The target was acetone carboxylase, possibly a single domain of it.

Target sequence: MNFPGLSDTSSPSPSTPQCSAKGCRADAVWVLAWNNPKVHTPERRKTWLACEEHREHLSKFLGMRGFLKDVVRLTDWESSAADR

Starting nanobody, numbered sequentially along the chain: QVQLQESGGGLVQAGGSLRLSCAASGRIGDDDIMGWFRQAPGKEREFVAAIDWSDGYTNYADSVKGRFTISRDNAKNTVYLQMNSLKPEDTAVYYCAALLMDPGSLGPDYWGQGTQVTVSS

Folding the sequences together gives this model.
């Protein structure tokens, strides 16, 4: 699967997808992979996208709850998906 | 703010079926998760089933796999639990939950009042 996490299919334009922070319209640079272990299977990965300004805030939210699994650059995430 | 209202509990004989419903008032966001937990007397509350609100991904406790089915109707803000092949060990108070994923707020998860399911042998 090329982009198995959150992929914004409503507008697959050349521009980068947008940050997931509420009200933020900045281009995303980071992928935050997460899982809620109370209700998800261990292999389930959901993704949030973050701009540089919101990376730390969104990562803290997920980390404080024990949900954060990985923080990677969007370009690396897309390259990893393409290698499959 | 979200309020959850369960319905559909009751007394049923072993091998029977029940369908639980949980209507949410208020917004359920795309990354939010709705689910069912249950608590039998003298036991800790345990996970039963959950569904991711936007994409419909589901997960079940091993004890109910193949017998219970969770589903949702996004238009009605409602989640359902179809319980088939009920066993006496399924007797519990069943709670609906909304597990919120809102990073702009520290809002709590929301829980219904619970609905009793009693399975007689």
């Amino acid at each position: 699967m090329n982009f198995p996490g959150l992929s914004d299919t409503s507008s697959p334009s050349p521009s980068t997808p947008q940050c997931s922070a509420k009200g933020c319209r900045a281009d995303a640079v980071w992928v935050l992979a997460w899982n809620n272990p109370k209700v998800h299977t261990p292999e389930r990965r959901k993704t949030w996208l973050a701009c540089e300004e919101h990376r730390e805030h969104l990562s803290k939210f997920l980390g404080m709850r024990g949900f954060l699994k990985d923080v990677v650059r969007l370009t690396d995430w897309e390259s990893s998906a393409a290698d499959r | 703010q979200v309020q959850l209202q369960e319905s559909g509990g009751g007394l049923v004989q072993a091998g029977g079926s029940l369908r639980l419903s949980c209507a949410a008032s208020g917004r359920i966001g795309d990354d939010d998760i709705m689910g069912w937990f249950r608590q039998a007397p003298g036991k800790e509350r345990e996970f039963v089933a959950a569904i991711d609100w936007s994409d419909g991904y589901t997960n079940y406790a091993d004890s109910v796999k193949g017998r219970f089915t969770i589903s949702r109707d996004n238009a009605k803000n409602t989640v359902y639990l179809q319980m088939n092949s009920l066993k006496p060990e399924d007797t519990a108070v069943y709670y609906c939950a909304a597990l919120l994923m809102d990073p702009g707020s520290l809002g709590p998860d929301y829980w219904g009042q619970g609905t009793q399911v009693t399975v007689s042998s």

All the structures and outcomes described here came from computational prediction, and none was measured in an experiment.

The first mutant carried I33T in the binder's CDR1, where Ile33 lay against Val39 in a target loop. It came out ahead of the starting design in the prediction and became the current lead. Threonine kept the Val39 contact, and the binder's Tyr57 gained a hydrogen bond to the backbone of target Thr41. A smaller, more polar side chain that was still branched may have suited the edge of this loop.

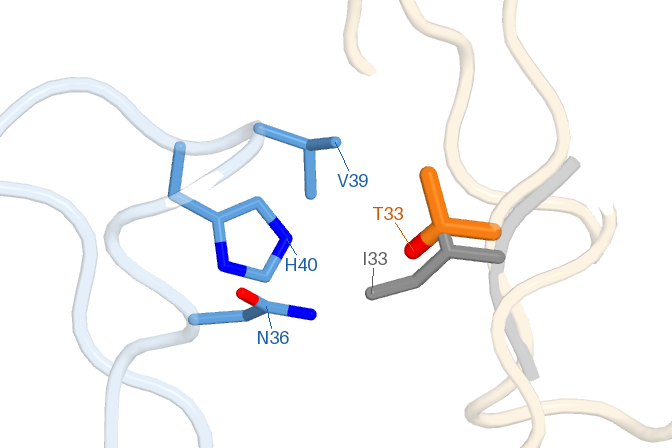
I33T beside target Asn36, Val39 and His40, with the old side chain in gray, the new one in orange and target residues in blue. Dashes in these pictures mark polar contacts in a single prediction; some don't hold up in repeat predictions, and the text doesn't count them.

M101I and G107A were made together in CDR3. Met101 rested on the target's Trp34, Trp48 and Phe67, while Gly107 only grazed its Arg65. The mutant ranked higher, and both mutations were carried forward. Ile101 reached target Phe61 as well as the original aromatics, and Ala107 stayed at the fringe of Arg65. The binder also gained a backbone hydrogen bond from Asp31 and a salt bridge from Asp52, both to target Lys46. Isoleucine plausibly fitted the aromatic patch well, although its effect could not be separated from the alanine's.

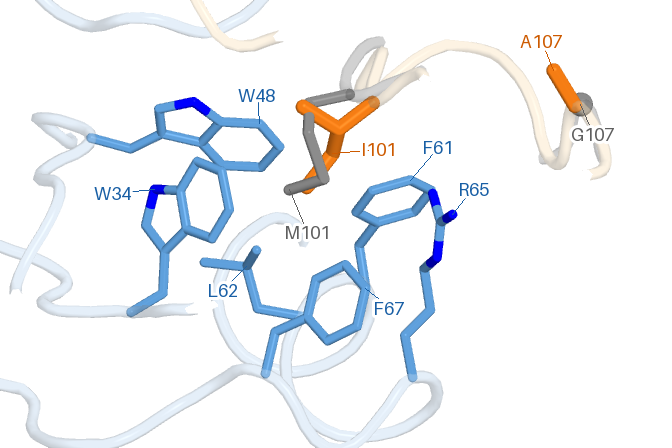
M101I and G107A with target Trp34, Trp48, Phe61, Arg65 and Phe67.

In CDR2, A50R replaced a small alanine that sat against the target's Val39. This was predicted to impair binding severely, and the current lead was kept. The mutant could not be placed reliably on the target. Val39 was also surrounded by the binder's Thr33, Phe37 and Phe47, which probably left no room for a long, charged side chain.

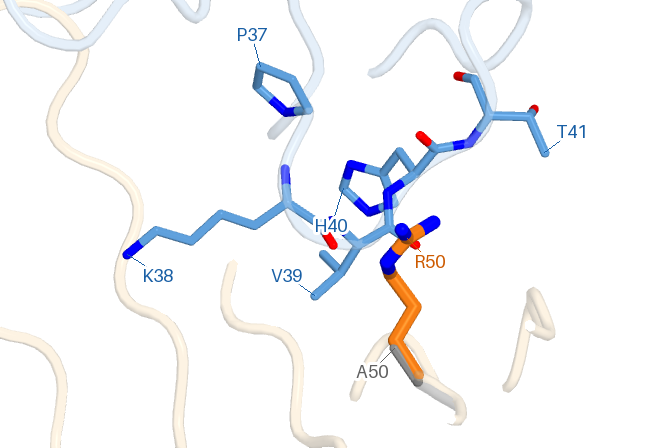
A50R laid onto the earlier design's pose, near target Lys38, Val39 and His40.

A50D changed the same alanine, this time alongside D52S. The binder's Asp52 had lain against target His40, hydrogen bonded to it and formed salt bridges with Arg44 and Lys46. The mutant fell far behind in the prediction, again without a dependable binding geometry. Putting a carboxylate against a valine and removing one from a basic patch could each have been costly.

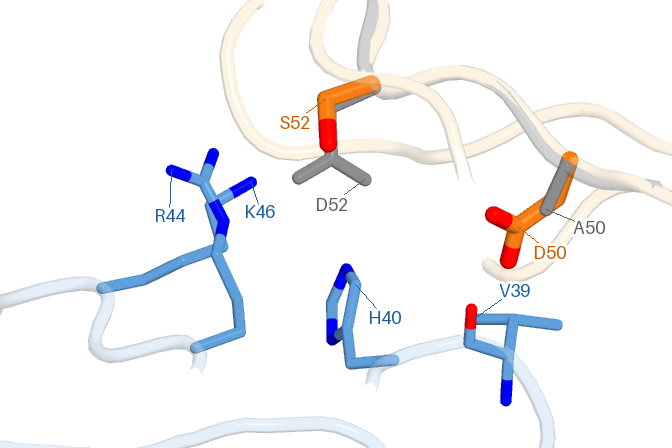
A50D and D52S laid onto the earlier design's pose, with target Val39, His40, Arg44 and Lys46.

L106Y altered a CDR3 leucine that leaned on Phe61 in a target helix. The result was a better predicted binder, which took over as the current lead. Tyr106 made only glancing contact with Phe61, so the contacts did not explain the gain.

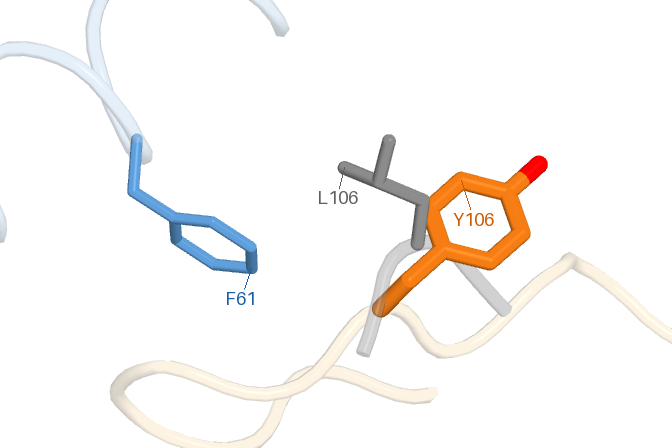
L106Y beside target Phe61.

D102G removed a CDR3 side chain that brushed the target's Lys22, Trp48 and Phe61. This mutant ranked lower and was dropped. Gly102 retained just a faint contact with Phe61, while the binder's Tyr106 settled more firmly against that ring. Glycine allows many backbone conformations, so it may have loosened the loop that presented Ile101.

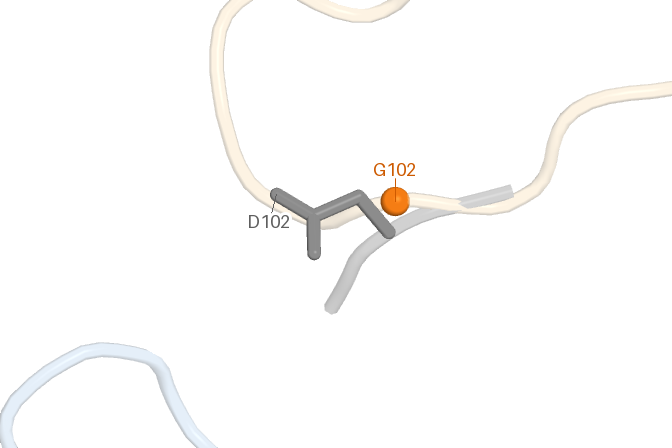
D102G with the old binder laid onto the new pose and no target residue close enough to draw.

D55E lengthened by one methylene the CDR2 aspartate that formed a salt bridge with target Arg44. It was predicted to destabilize the complex greatly. Glu55 paired with both Arg44 and Lys46, but the binder lost the backbone hydrogen bond from Asp31 to Lys46 and the bond from Tyr57 to the backbone of target Thr41. The longer acid may have disturbed the surrounding polar network by more than an extra salt bridge could repay.

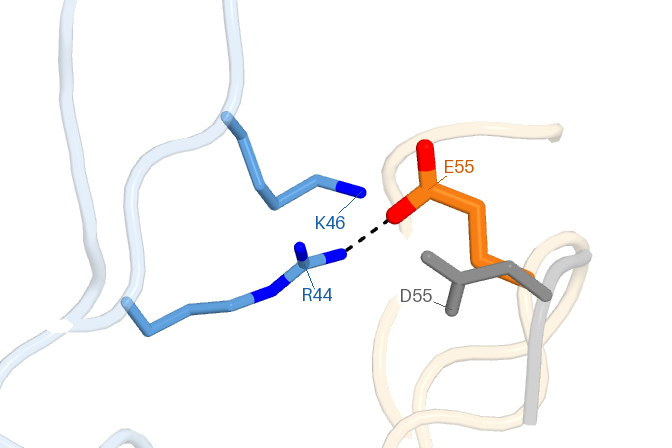
D55E with target Arg44 and Lys46.

Another mutant combined D31E, D55A and L99I. In CDR1, Asp31 touched target Trp34 and hydrogen bonded to Trp48 and, through the backbone, to Lys46. Asp55 paired with target Arg44, and Leu99 in CDR3 skimmed target Asn36, Lys38 and Val39. The combination was a much poorer predicted binder. Glu31 kept the backbone bond and added a salt bridge to Lys46 but lost both tryptophans, Ala55 hardly reached Arg44, and Ile99 remained peripheral. The binder's Asp52 also lost its salt bridge to Lys46. Disruption of the acidic cluster was a likely cause, though no single mutation could be blamed.

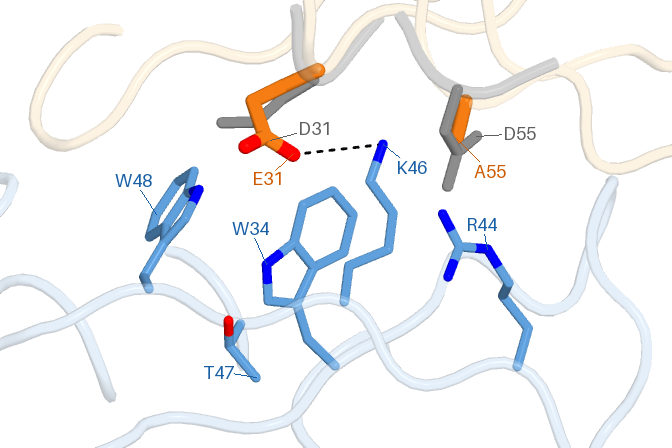
D31E and D55A with target Trp34, Arg44, Lys46 and Trp48.

Y57S replaced the CDR2 tyrosine that covered the target's His40 and Arg44 and hydrogen bonded to Thr41, including its backbone. The mutant ranked far lower than the current lead. Ser57 was left with a marginal contact to Arg44, and the binder's framework Phe37 came away from target Lys38. Serine probably offered too little nonpolar surface to rest against the arginine.

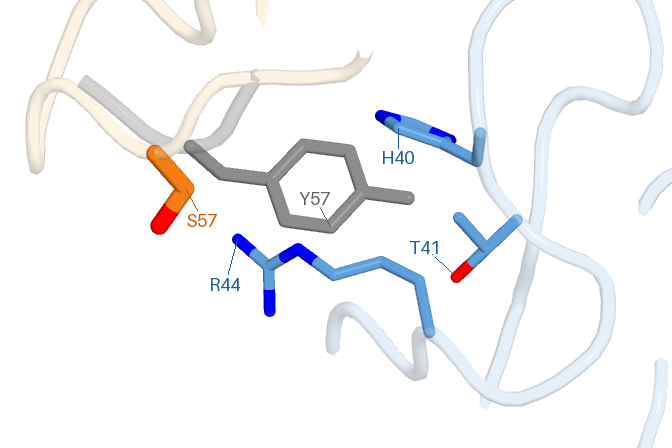
Y57S with target His40, Thr41 and Arg44.

L99F, S105T and P108S were introduced together in CDR3. Leu99 lay loosely near target Asn36, Lys38 and Val39, Ser105 grazed target Lys22 and Phe61, and Pro108 had no consistent partner. The set was predicted to improve binding and joined the current lead. Phe99 now pressed on Val39 and Thr105 on Lys22, while Ser108 stayed clear of the target. The binder's Gly104 gained a backbone hydrogen bond to target His57, and Ala107 closed onto Phe61 and Arg65, although Phe37 lost contact with target Lys38. The loop appeared to seat more snugly, a benefit that could only be credited to the set as a whole.

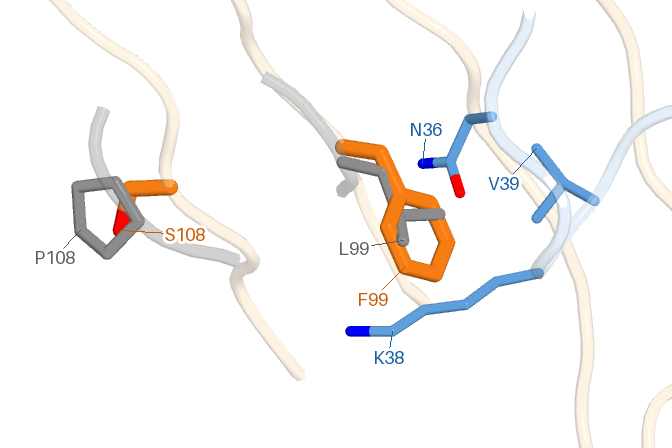
L99F and P108S, with target Asn36, Lys38 and Val39.

I101M, Y106L and A107G restored starting residues in CDR3. Ile101 occupied the target's aromatic patch, Tyr106 brushed its Phe61, and Ala107 rested on its Phe61 and Arg65. The mutant came out behind in the prediction. Met101 touched the same aromatics and Leu106 stayed marginal, but Gly107 made weaker contact, and the bond from the binder's Gly104 to target His57 disappeared. Bonding to target Lys46 was also rearranged. Because the contacts at position 101 were unchanged, looser seating against the helix was a plausible explanation.

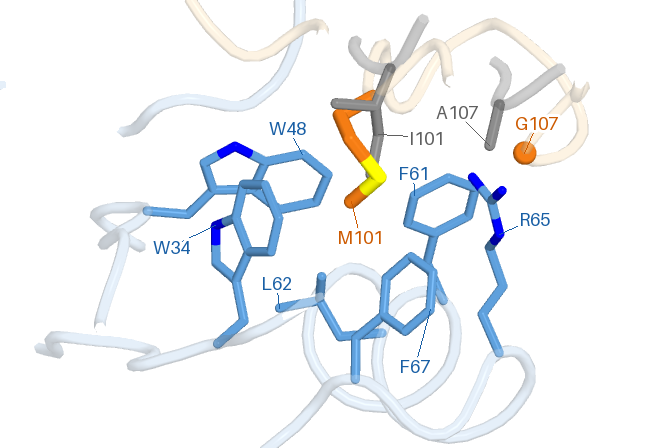
I101M and A107G with target Trp34, Trp48, Phe61, Arg65 and Phe67.

Y57T returned to the binder tyrosine that contacted target His40, Thr41 and Arg44. Predicted binding was essentially unchanged, and the current lead stayed in place. Thr57 lost the bonds to Thr41 but still lay against Arg44, while the binder's Thr33 gained a hydrogen bond to His40. Set beside the serine result, this suggested that contact with Arg44 mattered more than the ring or its hydrogen bonds. Threonine's extra methyl group may have been enough, although the two mutants were made on different leads.

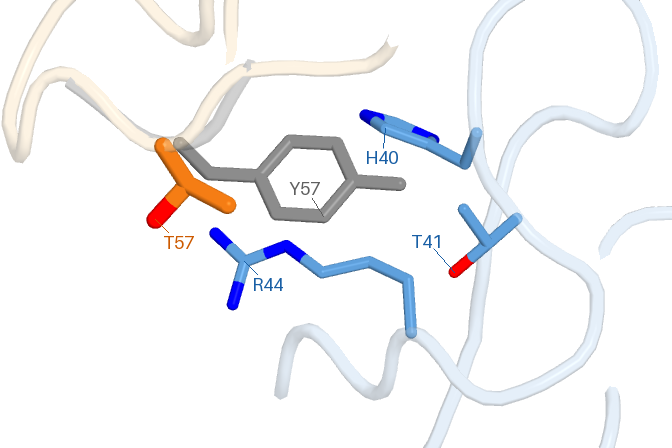
Y57T with target His40, Thr41 and Arg44.

P103A changed a CDR3 proline that nestled against the target's Ser20 and Trp48. The mutant ranked about level with the current lead and was not adopted. Alanine preserved both contacts, implying that a small nonpolar side chain could serve here without proline's rigidity.

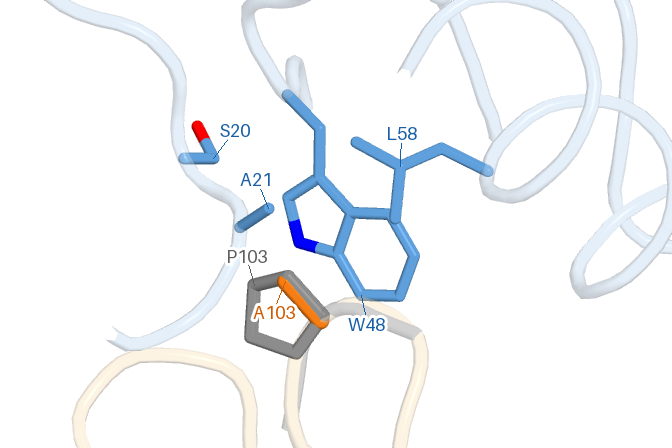
P103A with target Ser20, Ala21, Trp48 and Leu58.

D52N, D55L and D109N each neutralized a binder aspartate. Asp52 engaged target His40, Arg44 and Lys46, Asp55 paired with Arg44, and Asp109 in CDR3 formed a salt bridge with target Lys38. A large drop in predicted binding followed, and no trustworthy arrangement of the complex emerged. The positively charged surface probably needed these countercharges, though their individual contributions were not resolved.

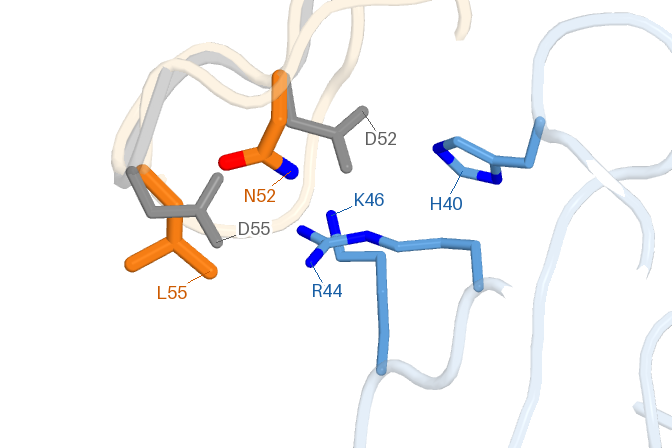
D52N and D55L laid onto the earlier design's pose, with target His40, Arg44 and Lys46.

I101F and G104T enlarged two CDR3 residues. Ile101 sat among target Trp34, Trp48, Phe61 and Phe67, and Gly104 made a backbone hydrogen bond to target His57. The pair was predicted to destabilize the complex markedly. Phe101 extended to the target's Leu62 and Arg65, while Thr104 touched its Lys22 and lost the His57 bond. The binder's Asp31 exchanged its backbone bond to target Lys46 for a salt bridge. The ring may have overfilled the patch, or threonine may have distorted a bend that suited glycine. Either way, touching more of the target did not ensure a better prediction.

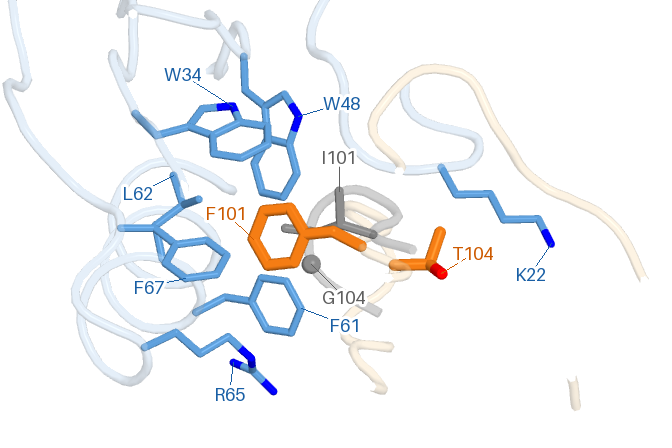
I101F and G104T with target Lys22, Trp34, Trp48, Phe61, Leu62, Arg65 and Phe67.

D52N was also paired with P103Y, changing the aspartate at the target's His40, Arg44 and Lys46 and the proline at its Ser20 and Trp48. This mutant ranked far below the current lead. Tyr103 spread over target Ser20, Ala21, Trp48 and Leu58 and hydrogen bonded to the backbones of Ser20 and Leu49. Asn52, however, lost His40 and scarcely met Arg44 or Lys46. The missing charge may have outweighed the tyrosine's new contacts, or the tyrosine's bulk may itself have been a burden.

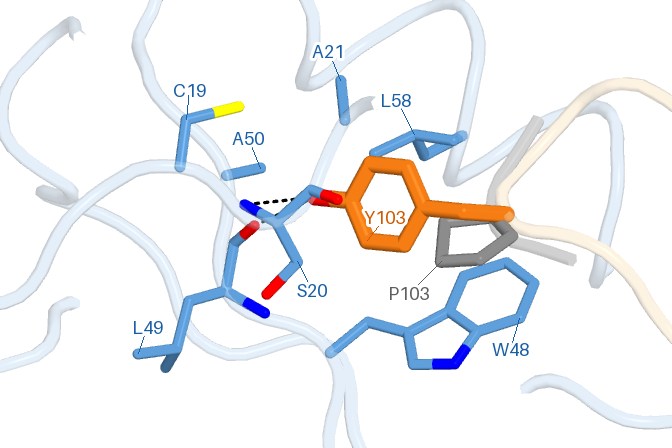
P103Y with target Ser20, Ala21, Trp48, Leu49 and Leu58.

D52I changed that same aspartate on its own, in the middle of the target's His40, Arg44 and Lys46. It gave a poorer predicted binder, though by a smaller margin than the combinations that altered this position. Ile52 lay against all of those residues but could make neither hydrogen bonds nor salt bridges. The binder's Tyr57 lost its hold on His40 and the backbone of target Thr41, while Thr33 and Asp31 gained polar contacts with His40 and Lys46, respectively. Nonpolar packing and help from neighbors seemed to compensate only partly for the carboxylate.

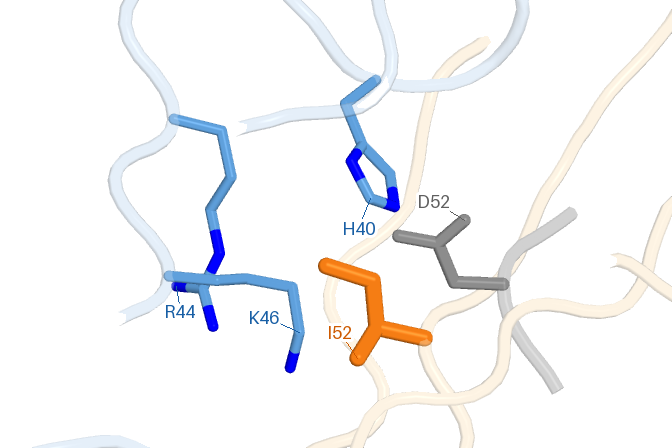
D52I with target His40, Arg44 and Lys46.

D32T replaced a CDR1 aspartate that lay just within reach of target Lys46. The prediction put the mutant roughly on a par with the current lead, which was retained. Thr32 had no stable target contact, while the binder's Asp31 gained a salt bridge to Lys46 and Thr33 a hydrogen bond to target His40. This peripheral acid appeared to be dispensable.

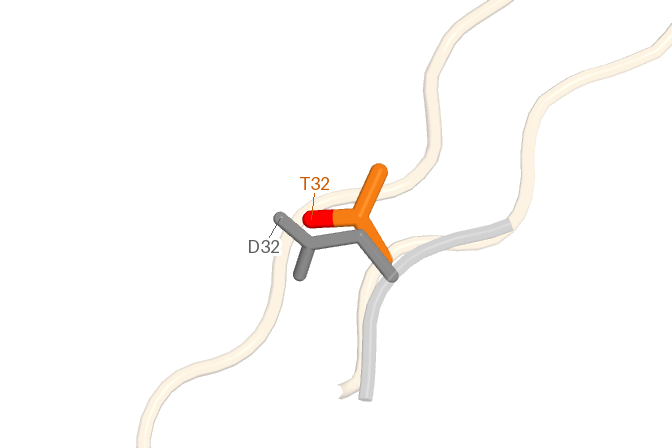
D32T, with no target residue close enough to draw.

The best design overall carried I33T, L99F, M101I, S105T, L106Y, G107A and P108S. It ranked far higher than the starting nanobody, and its interface was predicted with confidence.

Final sequence: QVQLQESGGGLVQAGGSLRLSCAASGRIGDDDTMGWFRQAPGKEREFVAAIDWSDGYTNYADSVKGRFTISRDNAKNTVYLQMNSLKPEDTAVYYCAAFLIDPGTYASDYWGQGTQVTVSS

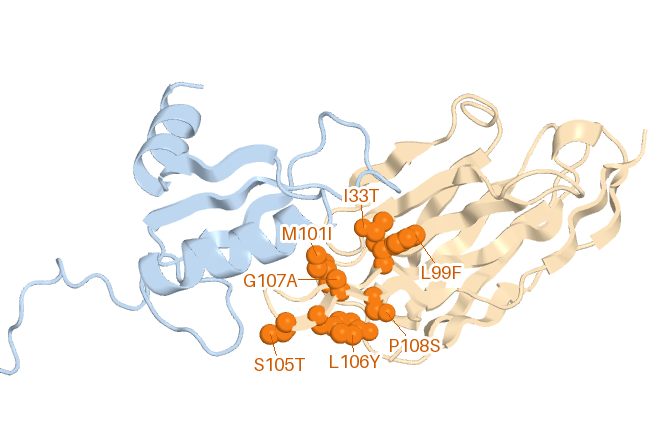
The final complex, with the target in pale blue, the binder in pale orange and the side chains that differ from the start as orange spheres.

Taken together, the predictions favored a binder that enclosed the target's Val39 with Thr33, Phe37, Phe47, Ala50 and Phe99, keeping position 50 small and uncharged. Facing the target's His40, Arg44 and Lys46, they favored aspartates at binder positions 52 and 55, where even glutamate at 55 was costly. Tyrosine or threonine at 57 served to cover Arg44, whereas serine did not. The binder's Asp31 at target Trp34, Lys46 and Trp48, and its Asp109 at target Lys38, also belonged to the preferred interface, although neither was changed alone.

At the aromatic patch of target Trp34, Trp48, Phe61 and Phe67, the predictions favored a medium-sized hydrophobic residue such as Ile101. The preferred CDR3 around it had proline or alanine at 103, Gly104 bonding to target His57, Thr105 against target Lys22, tyrosine at 106 and Ala107 against the helix. The changes to avoid were charge at position 50, loss or lengthening of the central aspartates, and glycine at 102. Added bulk at 101, 103 or 104 also called for caution, since it appeared only in combinations that were predicted to bind much more poorly.